# A helical minibinder on a peroxiredoxin

The target was a thioredoxin-dependent peroxiredoxin from Gammaproteobacteria: MEKLPEFDVAMTPDTRLSHDQVIGHRSIFYFYPKDSTPGCTREGRDFAAVHGELQRRGVQIYGVSRDSLKSHLNFQQKQELPFPLLSDPDETLCNAFGVIGEKNMYGRKVRGVIRSTFLFEHDGKLLREWRQVKVPGHVDAVIAALDELPDAAA

The starting binder was a 78-residue miniprotein: SEEEEDEEARFILEQILEDFRENMVLFREFLKYVREGKLTPEQAADEYRAVMREFRKLFRAMRNFQREQARRARRRNQ

Modelled complex:
């Protein structure tokens, strides 16, 4: 994947997001398996903790999972996540990003979202990607990657 | 074959233990946030419940693994 895929998906609280609306800003898409699990809660809180810095840098952030919009609203409100969540129950966005994979779940093969994060330039060019993410230290690594990039403005 | 079964068993055990280690890291970070006063009581209760649900899932996975290994051992002794 070299650029932001085309998409149109449901977004909290009650709207939609298309790829055209993302163009114009650097953006982060982080994909996670399921709302309200320990890893996803910590990852969401870690991104929330740096959201002010992301805003200062003009960087938009979106969390993505296959959960319903209703589940996302509950998760967002409970954890006070200051950024929108994208609902992808049909896996259209997940497949476009190539983040669906097989997991061996203790002797049973299951298909699900592989925790991944993507950083795009204002024109939609892929700048960085993280696949098979482990949550501890991850958000710090994303911020460090932003520090390594030239300023987006030109 | 027994070799394929043993490879599968090692992989499953390693996965359960890795997930256990990851959940332990998340629990330790949770406790640190609680000590530092960085969570509301509602956030702390919610995160505690999520961590505990994951531990219960992992304990079930280990129990199921142990039962399967015992079944294989009995079959091989026939």
């Amino acid at each position: 994947m070299e650029k932001l895929p085309e998409f149109d998906v449901a977004m909290t609280p009650d709207t939609r997001l298309s790829h055209d609306q993302v163009i114009g800003h650097r953006s982060i898409f982080y994909f996670y398996p399921k709302d309200s699990t320990p890893g996803c809660t910590r990852e969401g809180r870690d991104f929330a903790a740096v959201h002010g810095e992301l805003q200062r840098r003009g960087v938009q952030i979106y969390g993505v999972s296959r959960d319903s919009l209703k589940s996302h609203l509950n998760f967002q409100q409970k954890q006070e996540l200051p950024f929108p969540l994208l609902s992808d129950p049909d896996e259209t966005l997940c497949n476009a990003f190539g983040v669906i994979g097989e997991k061996n779940m203790y002797g049973r093969k299951v298909r699900g979202v592989i925790r991944s994060t993507f950083l795009f330039e204002h024109d939609g060019k892929l700048l960085r990607e993280w696949r098979q993410v482990k949550v501890p230290g991850h958000v710090d690594a994303v911020i460090a990657a932003l520090d390594e990039l030239p300023d987006a403005a030109a | 074959s027994e070799e394929e079964e043993d490879e599968e068993a090692r992989f499953i055990l390693e996965q359960i233990l890795e997930d256990f280690r990851e959940n332990m890291v998340l629990f330790r970070e949770f406790l640190k946030y609680v000590r530092e006063g960085k969570l509301t009581p509602e956030q702390a209760a919610d995160e505690y419940r999520a961590v505990m649900r994951e531990f219960r899932k992992l304990f079930r996975a280990m129990r199921n693994f142990q039962r399967e290994q015992a079944r294989r051992a009995r079959r091989r002794n026939q």

The binder laid two helices across the target. At one end of the site, its Ile12, Gln15, Ile16, Asp19, Leu58 and Ala61 gathered around the target's loop residue Tyr106. In the middle, its Leu26, Ala50, Val51 and Glu54 covered Pro38, on a target helix that also presented Arg42. Farther along, its Gln43 and Asp46 made polar contacts with the target's Glu80 and Lys78.

All structures and binding effects described here were computed, not measured. Each step made one or more replacements in the incumbent, the best design up to that point.

## The rim of the interface

Carrying K57Y, the binder formed a predicted interaction that roughly matched that of the starting design. Lys57, on the binder's second helix, had only grazed the target's Met105 and Tyr106, whereas the tyrosine packed against both. An aromatic ring offers a broad surface, but the closer contact brought no evident benefit, and Lys57 stayed.

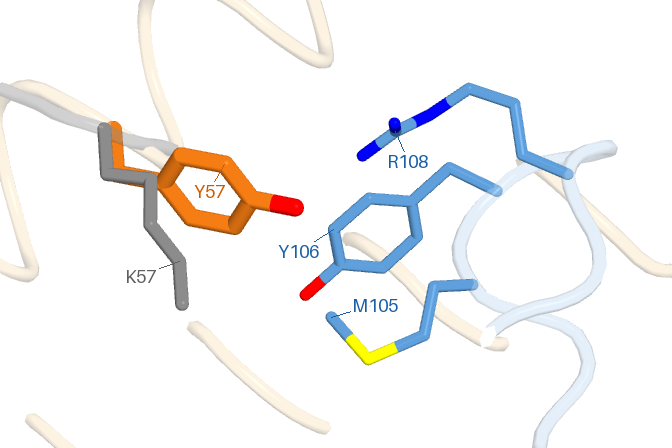
K57Y beside the target's Met105, Tyr106 and Arg108, with the old side chain in gray, the new one in orange and target residues in blue. Throughout, dashed lines are the polar contacts of just the one model drawn; the text counts only contacts that most of the models share.

The next step was V25I, and predicted affinity was maintained. Both side chains rested on the target's Pro136 from the first helix, isoleucine simply being a carbon larger. Elsewhere, the binder's Asp46 lost its salt bridge to the target's Lys78, and Val51 its contact with the target's Pro38, with little net effect. The incumbent kept valine.

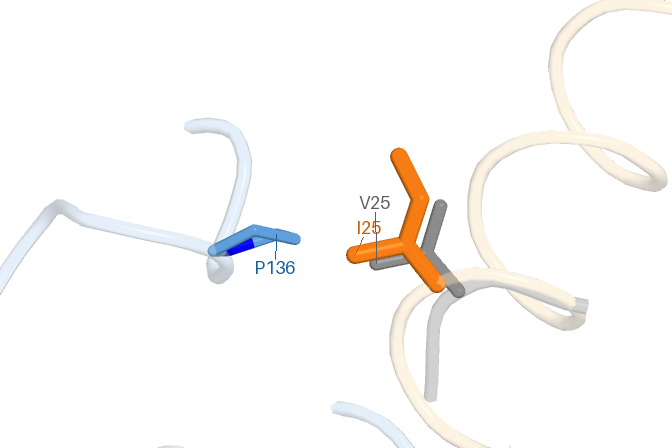
V25I next to the target's Pro136.

The T40S/R53Q change seemed to help predicted binding, and this variant became the incumbent. Neither threonine nor serine at position 40, in the loop between the binder's helices, touched the target steadily. Arg53, on the second helix, had brushed the target's Ser36, while glutamine made no lasting contact. The contacts therefore did not explain the gain, and this step could not separate the two replacements.

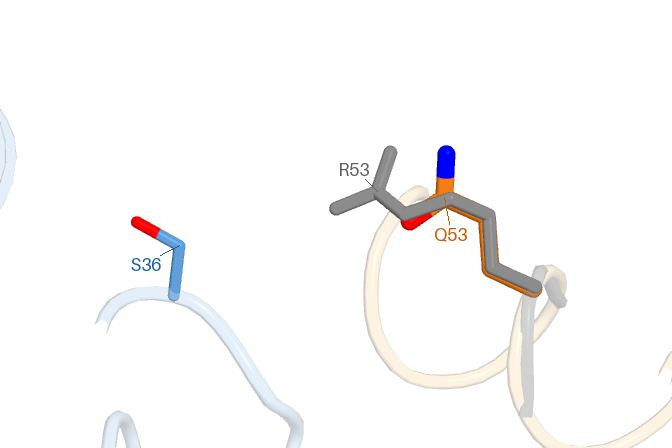
R53Q near the target's Ser36.

## The helix faces over Arg42, Pro38 and Tyr106

Against the incumbent, F30N/L58N ranked far lower for predicted binding and was dropped. The binder's Phe30 had lightly touched the target's Arg42, and Leu58 had by now only a slight contact with the target's Tyr106. The variant could not be placed reliably on the target, leaving no new contacts to read. Large hydrophobic residues often hold helices together, and asparagine is both polar and a poor helix former, so either replacement may have disturbed the binder's own structure.

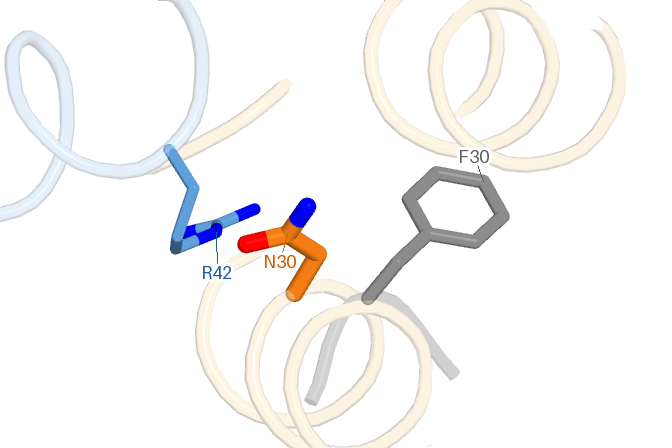
F30N near the target's Arg42, with the variant laid onto the earlier design's pose.

With E54G, the binder's predicted hold loosened, and the docking became uncertain. Glu54, on the second helix, had packed against the target's Pro38, presumably through the nonpolar stem of its side chain. Glycine removes that surface and makes a helix more flexible, and either effect could have caused the loss. Glu54 was retained.

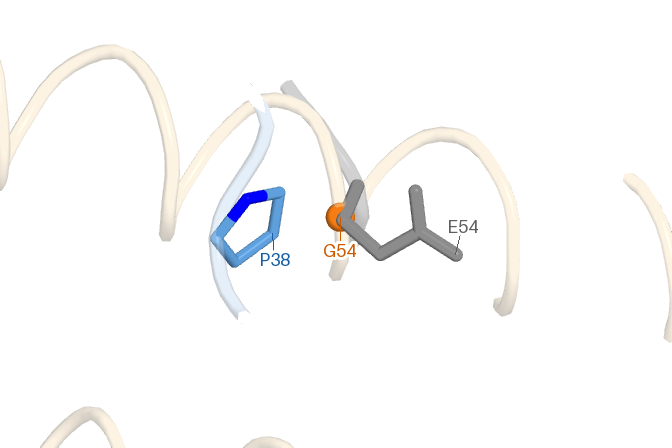
E54G beside the target's Pro38.

Modelling of D19I/A61L gave severely impaired binding and no dependable arrangement of the complex. Both original residues, one from each binder helix, had packed on the target's Tyr106, and Asp19 had also hydrogen-bonded to it. Isoleucine's side chain cannot make that bond, while leucine may have crowded a space that suited alanine. The blame could not be divided, and both were discarded.

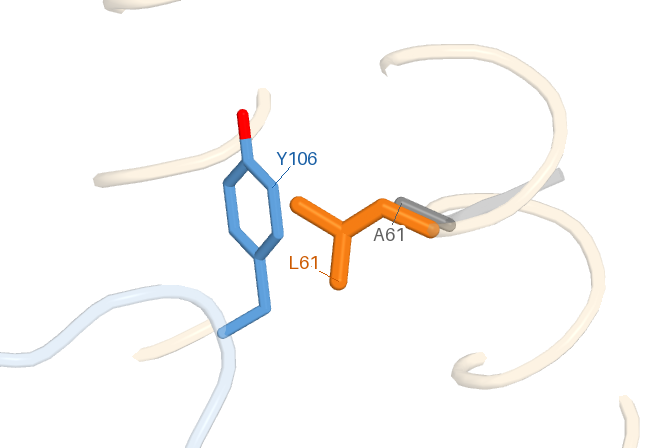
A61L by the target's Tyr106, with the variant laid onto the earlier design's pose.

Carrying L26Y/A73L, the binder was predicted to interact far more weakly than the incumbent, and its position was unresolved. Leu26, on the first helix, had lain against the target's Pro38 and Arg42, while Ala73, late in the second, had no regular contact. Tyrosine adds both bulk and a hydroxyl that is costly to bury without a partner. That was a plausible cause, though an indirect effect of Leu73 could not be excluded. Neither was kept.

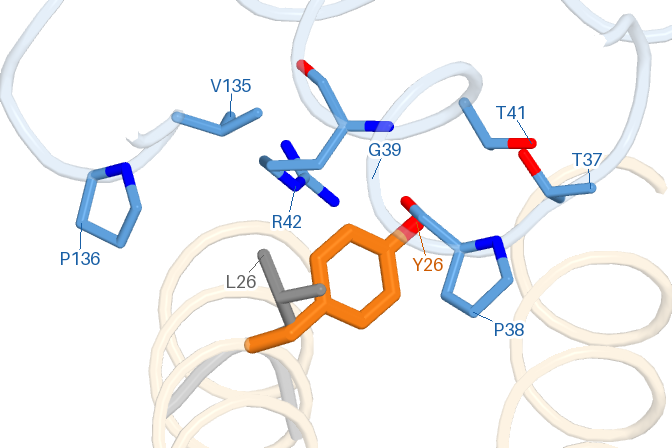
L26Y among the target's Pro38, Gly39, Arg42 and their neighbors, with the variant laid onto the earlier design's pose.

Next came I12V/V25A, for which predicted affinity worsened and no trustworthy complex emerged. On the binder's first helix, Ile12 had covered the target's Tyr106 and Gly107, and Val25 its Pro136. Both replacements trimmed nonpolar side chains and may have left gaps, although their separate costs were unknown. The incumbent stood.

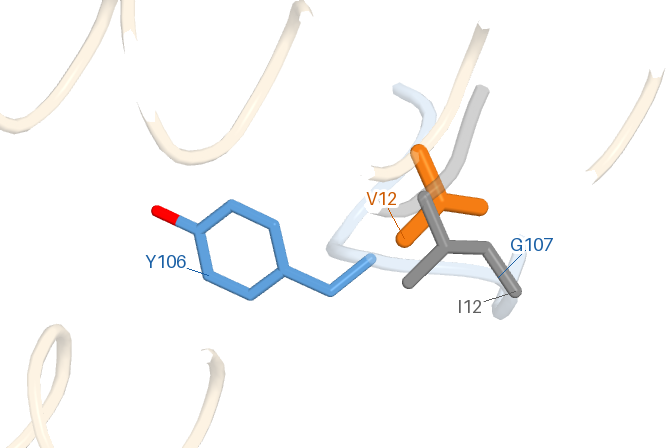
I12V beside the target's Tyr106 and Gly107.

## Around Pro38 and Gly39

The L26F change appeared to help predicted binding and was carried forward. Phenylalanine kept leucine's contacts with the target's Pro38 and Arg42 and also reached Gly39. Because glycine has no side chain, it leaves backbone exposed for a flat ring to cover, which probably improved the fit. This also suggested that ring size alone had not caused the loss with L26Y/A73L.

Other contacts shifted too. The binder's Glu29 now packed on the target's Arg42, and Tyr33 moved from that arginine to Arg45. The binder's Gln43 and Asp46 gave up hydrogen bonds to the target's Gln79, with Gln43 bonding to the backbone of Lys78 instead.

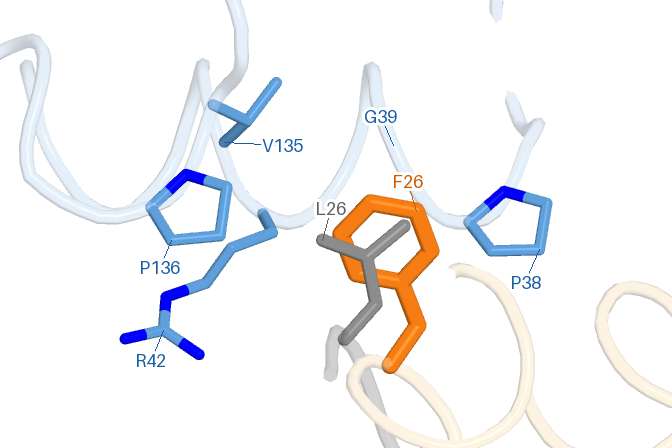
L26F with the target's Pro38, Gly39, Arg42, Val135 and Pro136.

Compared with this new incumbent, F26M/V51L ranked far lower for predicted binding and was rejected. Methionine still met the target's Pro38 and Gly39 but exchanged Arg42 for Val135. Leucine at binder position 51 packed on Pro38, as valine had. A flexible chain may have been a poor substitute for the rigid ring, or leucine's different branching may have strained the packing. These modest contact changes did not settle which.

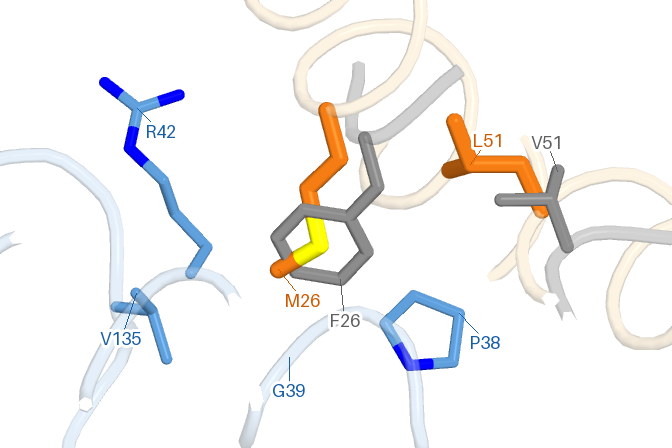
F26M/V51L with the target's Pro38, Gly39, Arg42 and Val135.

Q53R left the predicted hold neither appreciably tighter nor looser, so Gln53 stayed. Neither residue engaged the target consistently from this spot on the second helix. Since restoring the original arginine cost little, the earlier gain from T40S/R53Q may have owed more to Ser40, although the binder had acquired Phe26 in between.

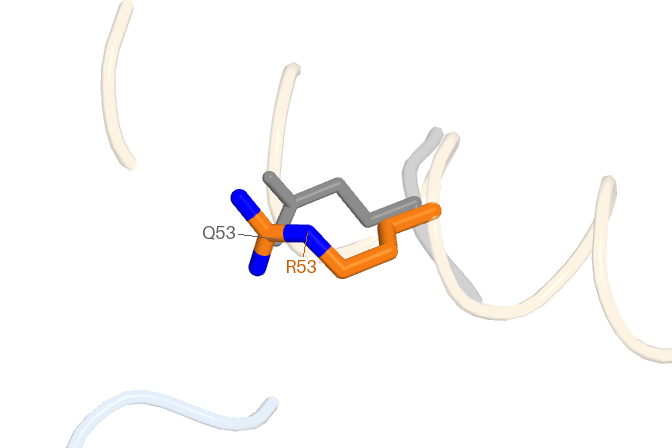
Q53R, with no target residue close enough to be drawn.

Modelling of I16M/E29Y showed essentially unaltered binding. On the first helix, Met16 packed on the target's Tyr106 just as isoleucine had. Tyr29 kept a packing contact with the target's Arg42 and added Pro136, but could not preserve glutamate's salt bridge to the arginine. Among other shifts, the binder's Phe26 reached the target's Val135, and Leu58 left the target's Tyr106. Gains and losses may have cancelled, and the incumbent was unchanged.

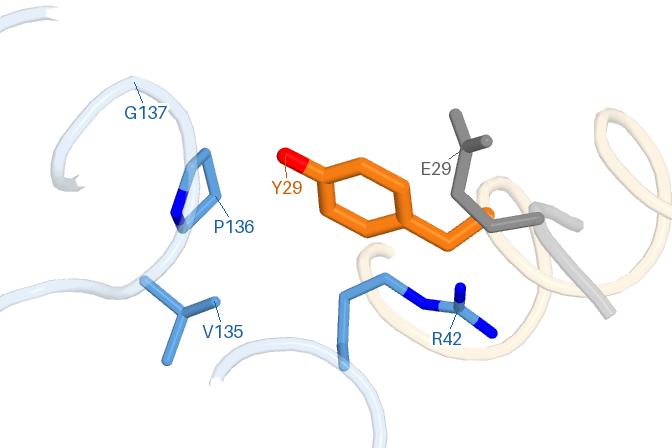
E29Y near the target's Arg42, Val135, Pro136 and Gly137.

With F26H/E54Q, the predicted interaction was far weaker than the incumbent's, and no binding position could be assigned with confidence. Phe26 had covered the target's Pro38, Gly39 and Arg42, while Glu54 now only skimmed Pro38. Histidine is smaller and more polar than phenylalanine and probably suited this patch less well. Glutamine also removed a negative charge, however, so histidine was not the only suspect. Both were set aside.

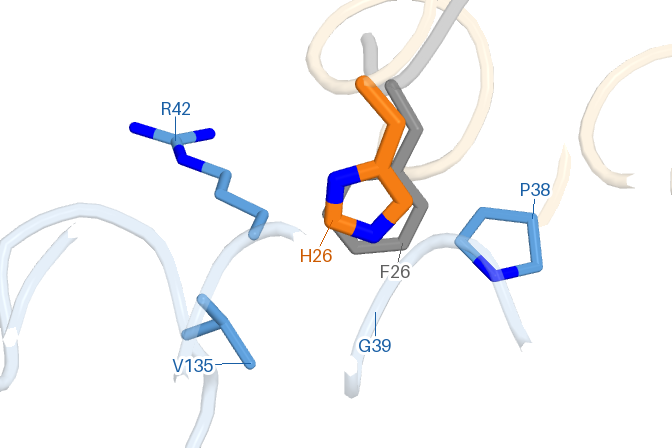
F26H with the target's Pro38, Gly39, Arg42 and Val135.

## Along the helix bearing Arg42 and Arg45

The next replacement was Y33D, and predicted affinity improved greatly, making this the incumbent. Tyr33, on the first helix, had packed against the target's Arg45. Aspartate instead formed salt bridges with both Arg42 and Arg45. These arginines lie about a helical turn apart, and a carboxylate able to serve both was the likely source of the gain.

The binder's loop also engaged, with Leu39 packing on the target's Arg45 and Ser40 hydrogen-bonding to its Glu80, while Phe26 reached the target's Val135. The gain came despite the loss of Glu29's packing on Arg42 and of the bonds from Gln43 and Asp46 to the target's Lys78.

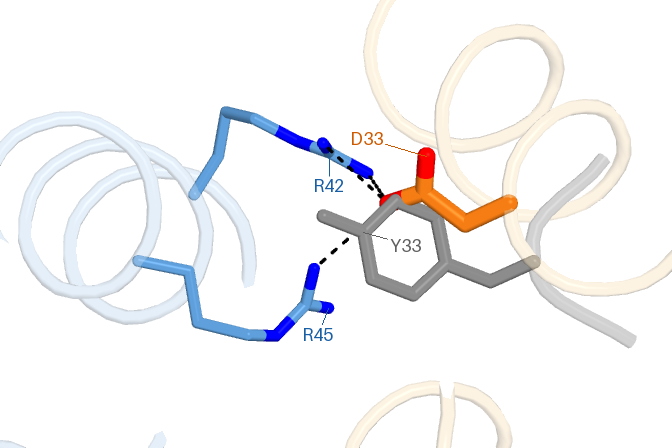
Y33D facing the target's Arg42 and Arg45.

The V51I change seemed to do little to predicted binding, and valine remained. Both residues packed on the target's Pro38 from the second helix. Isoleucine shares valine's branching next to the backbone, which may explain why its extra carbon was tolerated.

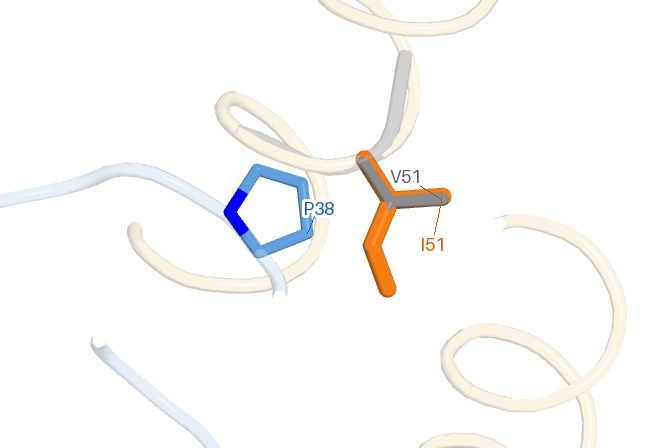
V51I beside the target's Pro38.

Set against the incumbent, F30H ranked far lower for predicted binding and was not kept. Histidine, like phenylalanine, made only glancing contact with the target's Arg42. Yet the binder's Ser40 lost its hydrogen bond to the target's Glu80, and Gln43 its packing on Gln79 and Glu80, although Asp46 regained its salt bridge to the target's Lys78. Together with F30N/L58N, this suggested that Phe30 supported the binder's shape near the loop, a job that polar residues did poorly.

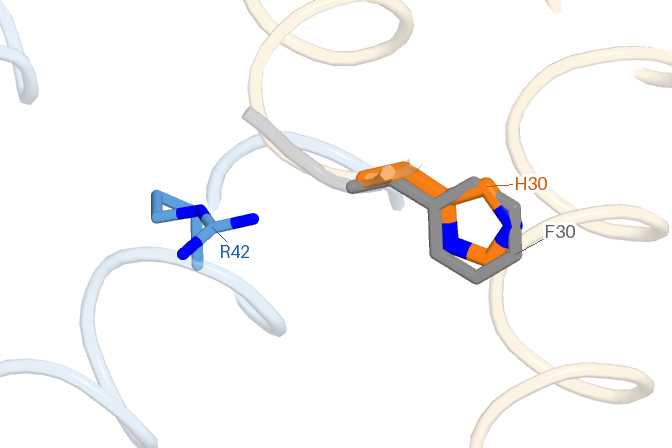
F30H near the target's Arg42.

## The whole interface

The best design carried L26F/Y33D/T40S/R53Q, had a confidently modelled interface and was predicted to bind far better than the starting binder: SEEEEDEEARFILEQILEDFRENMVFFREFLKDVREGKLSPEQAADEYRAVMQEFRKLFRAMRNFQREQARRARRRNQ

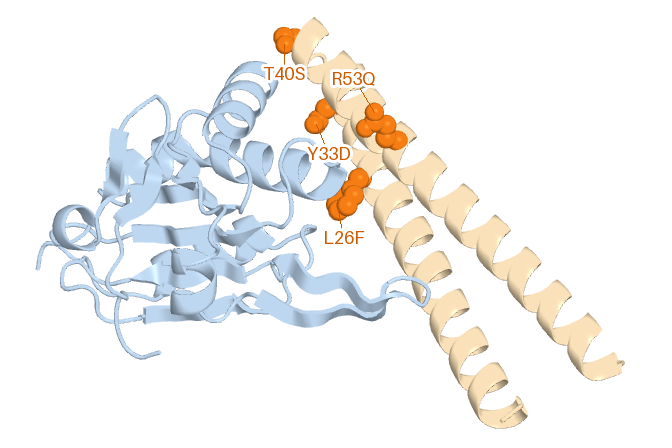
The final complex, with the target in pale blue, the binder in pale orange and side chains that differ from the start as orange spheres.

The predictions favored negative charge opposite the target's Arg42 and Arg45, supplied by the binder's Asp33 alongside Glu47. Over the target's Pro38 and Gly39 they favored phenylalanine at position 26, with Ala50, valine or isoleucine at 51, and Glu54 completing the cover on Pro38. Around the target's Tyr106, the best design retained nonpolar Ile12 and Ile16, hydrogen-bonding Gln15 and Asp19, and small Ala61. Its polar Ser40 and Gln43 met the target's Gln79 and Glu80.

The predictions argued against glycine at binder position 54 and against a polar substitute for Phe30, however slight its direct contact. Tyrosine, histidine or methionine at 26, trimming at 12 and 25, and bulkier nonpolar residues at 19 and 61 also looked unfavorable, though these were tested only in pairs. Extra bulk at 25, 51 or 57 offered no clear predicted benefit.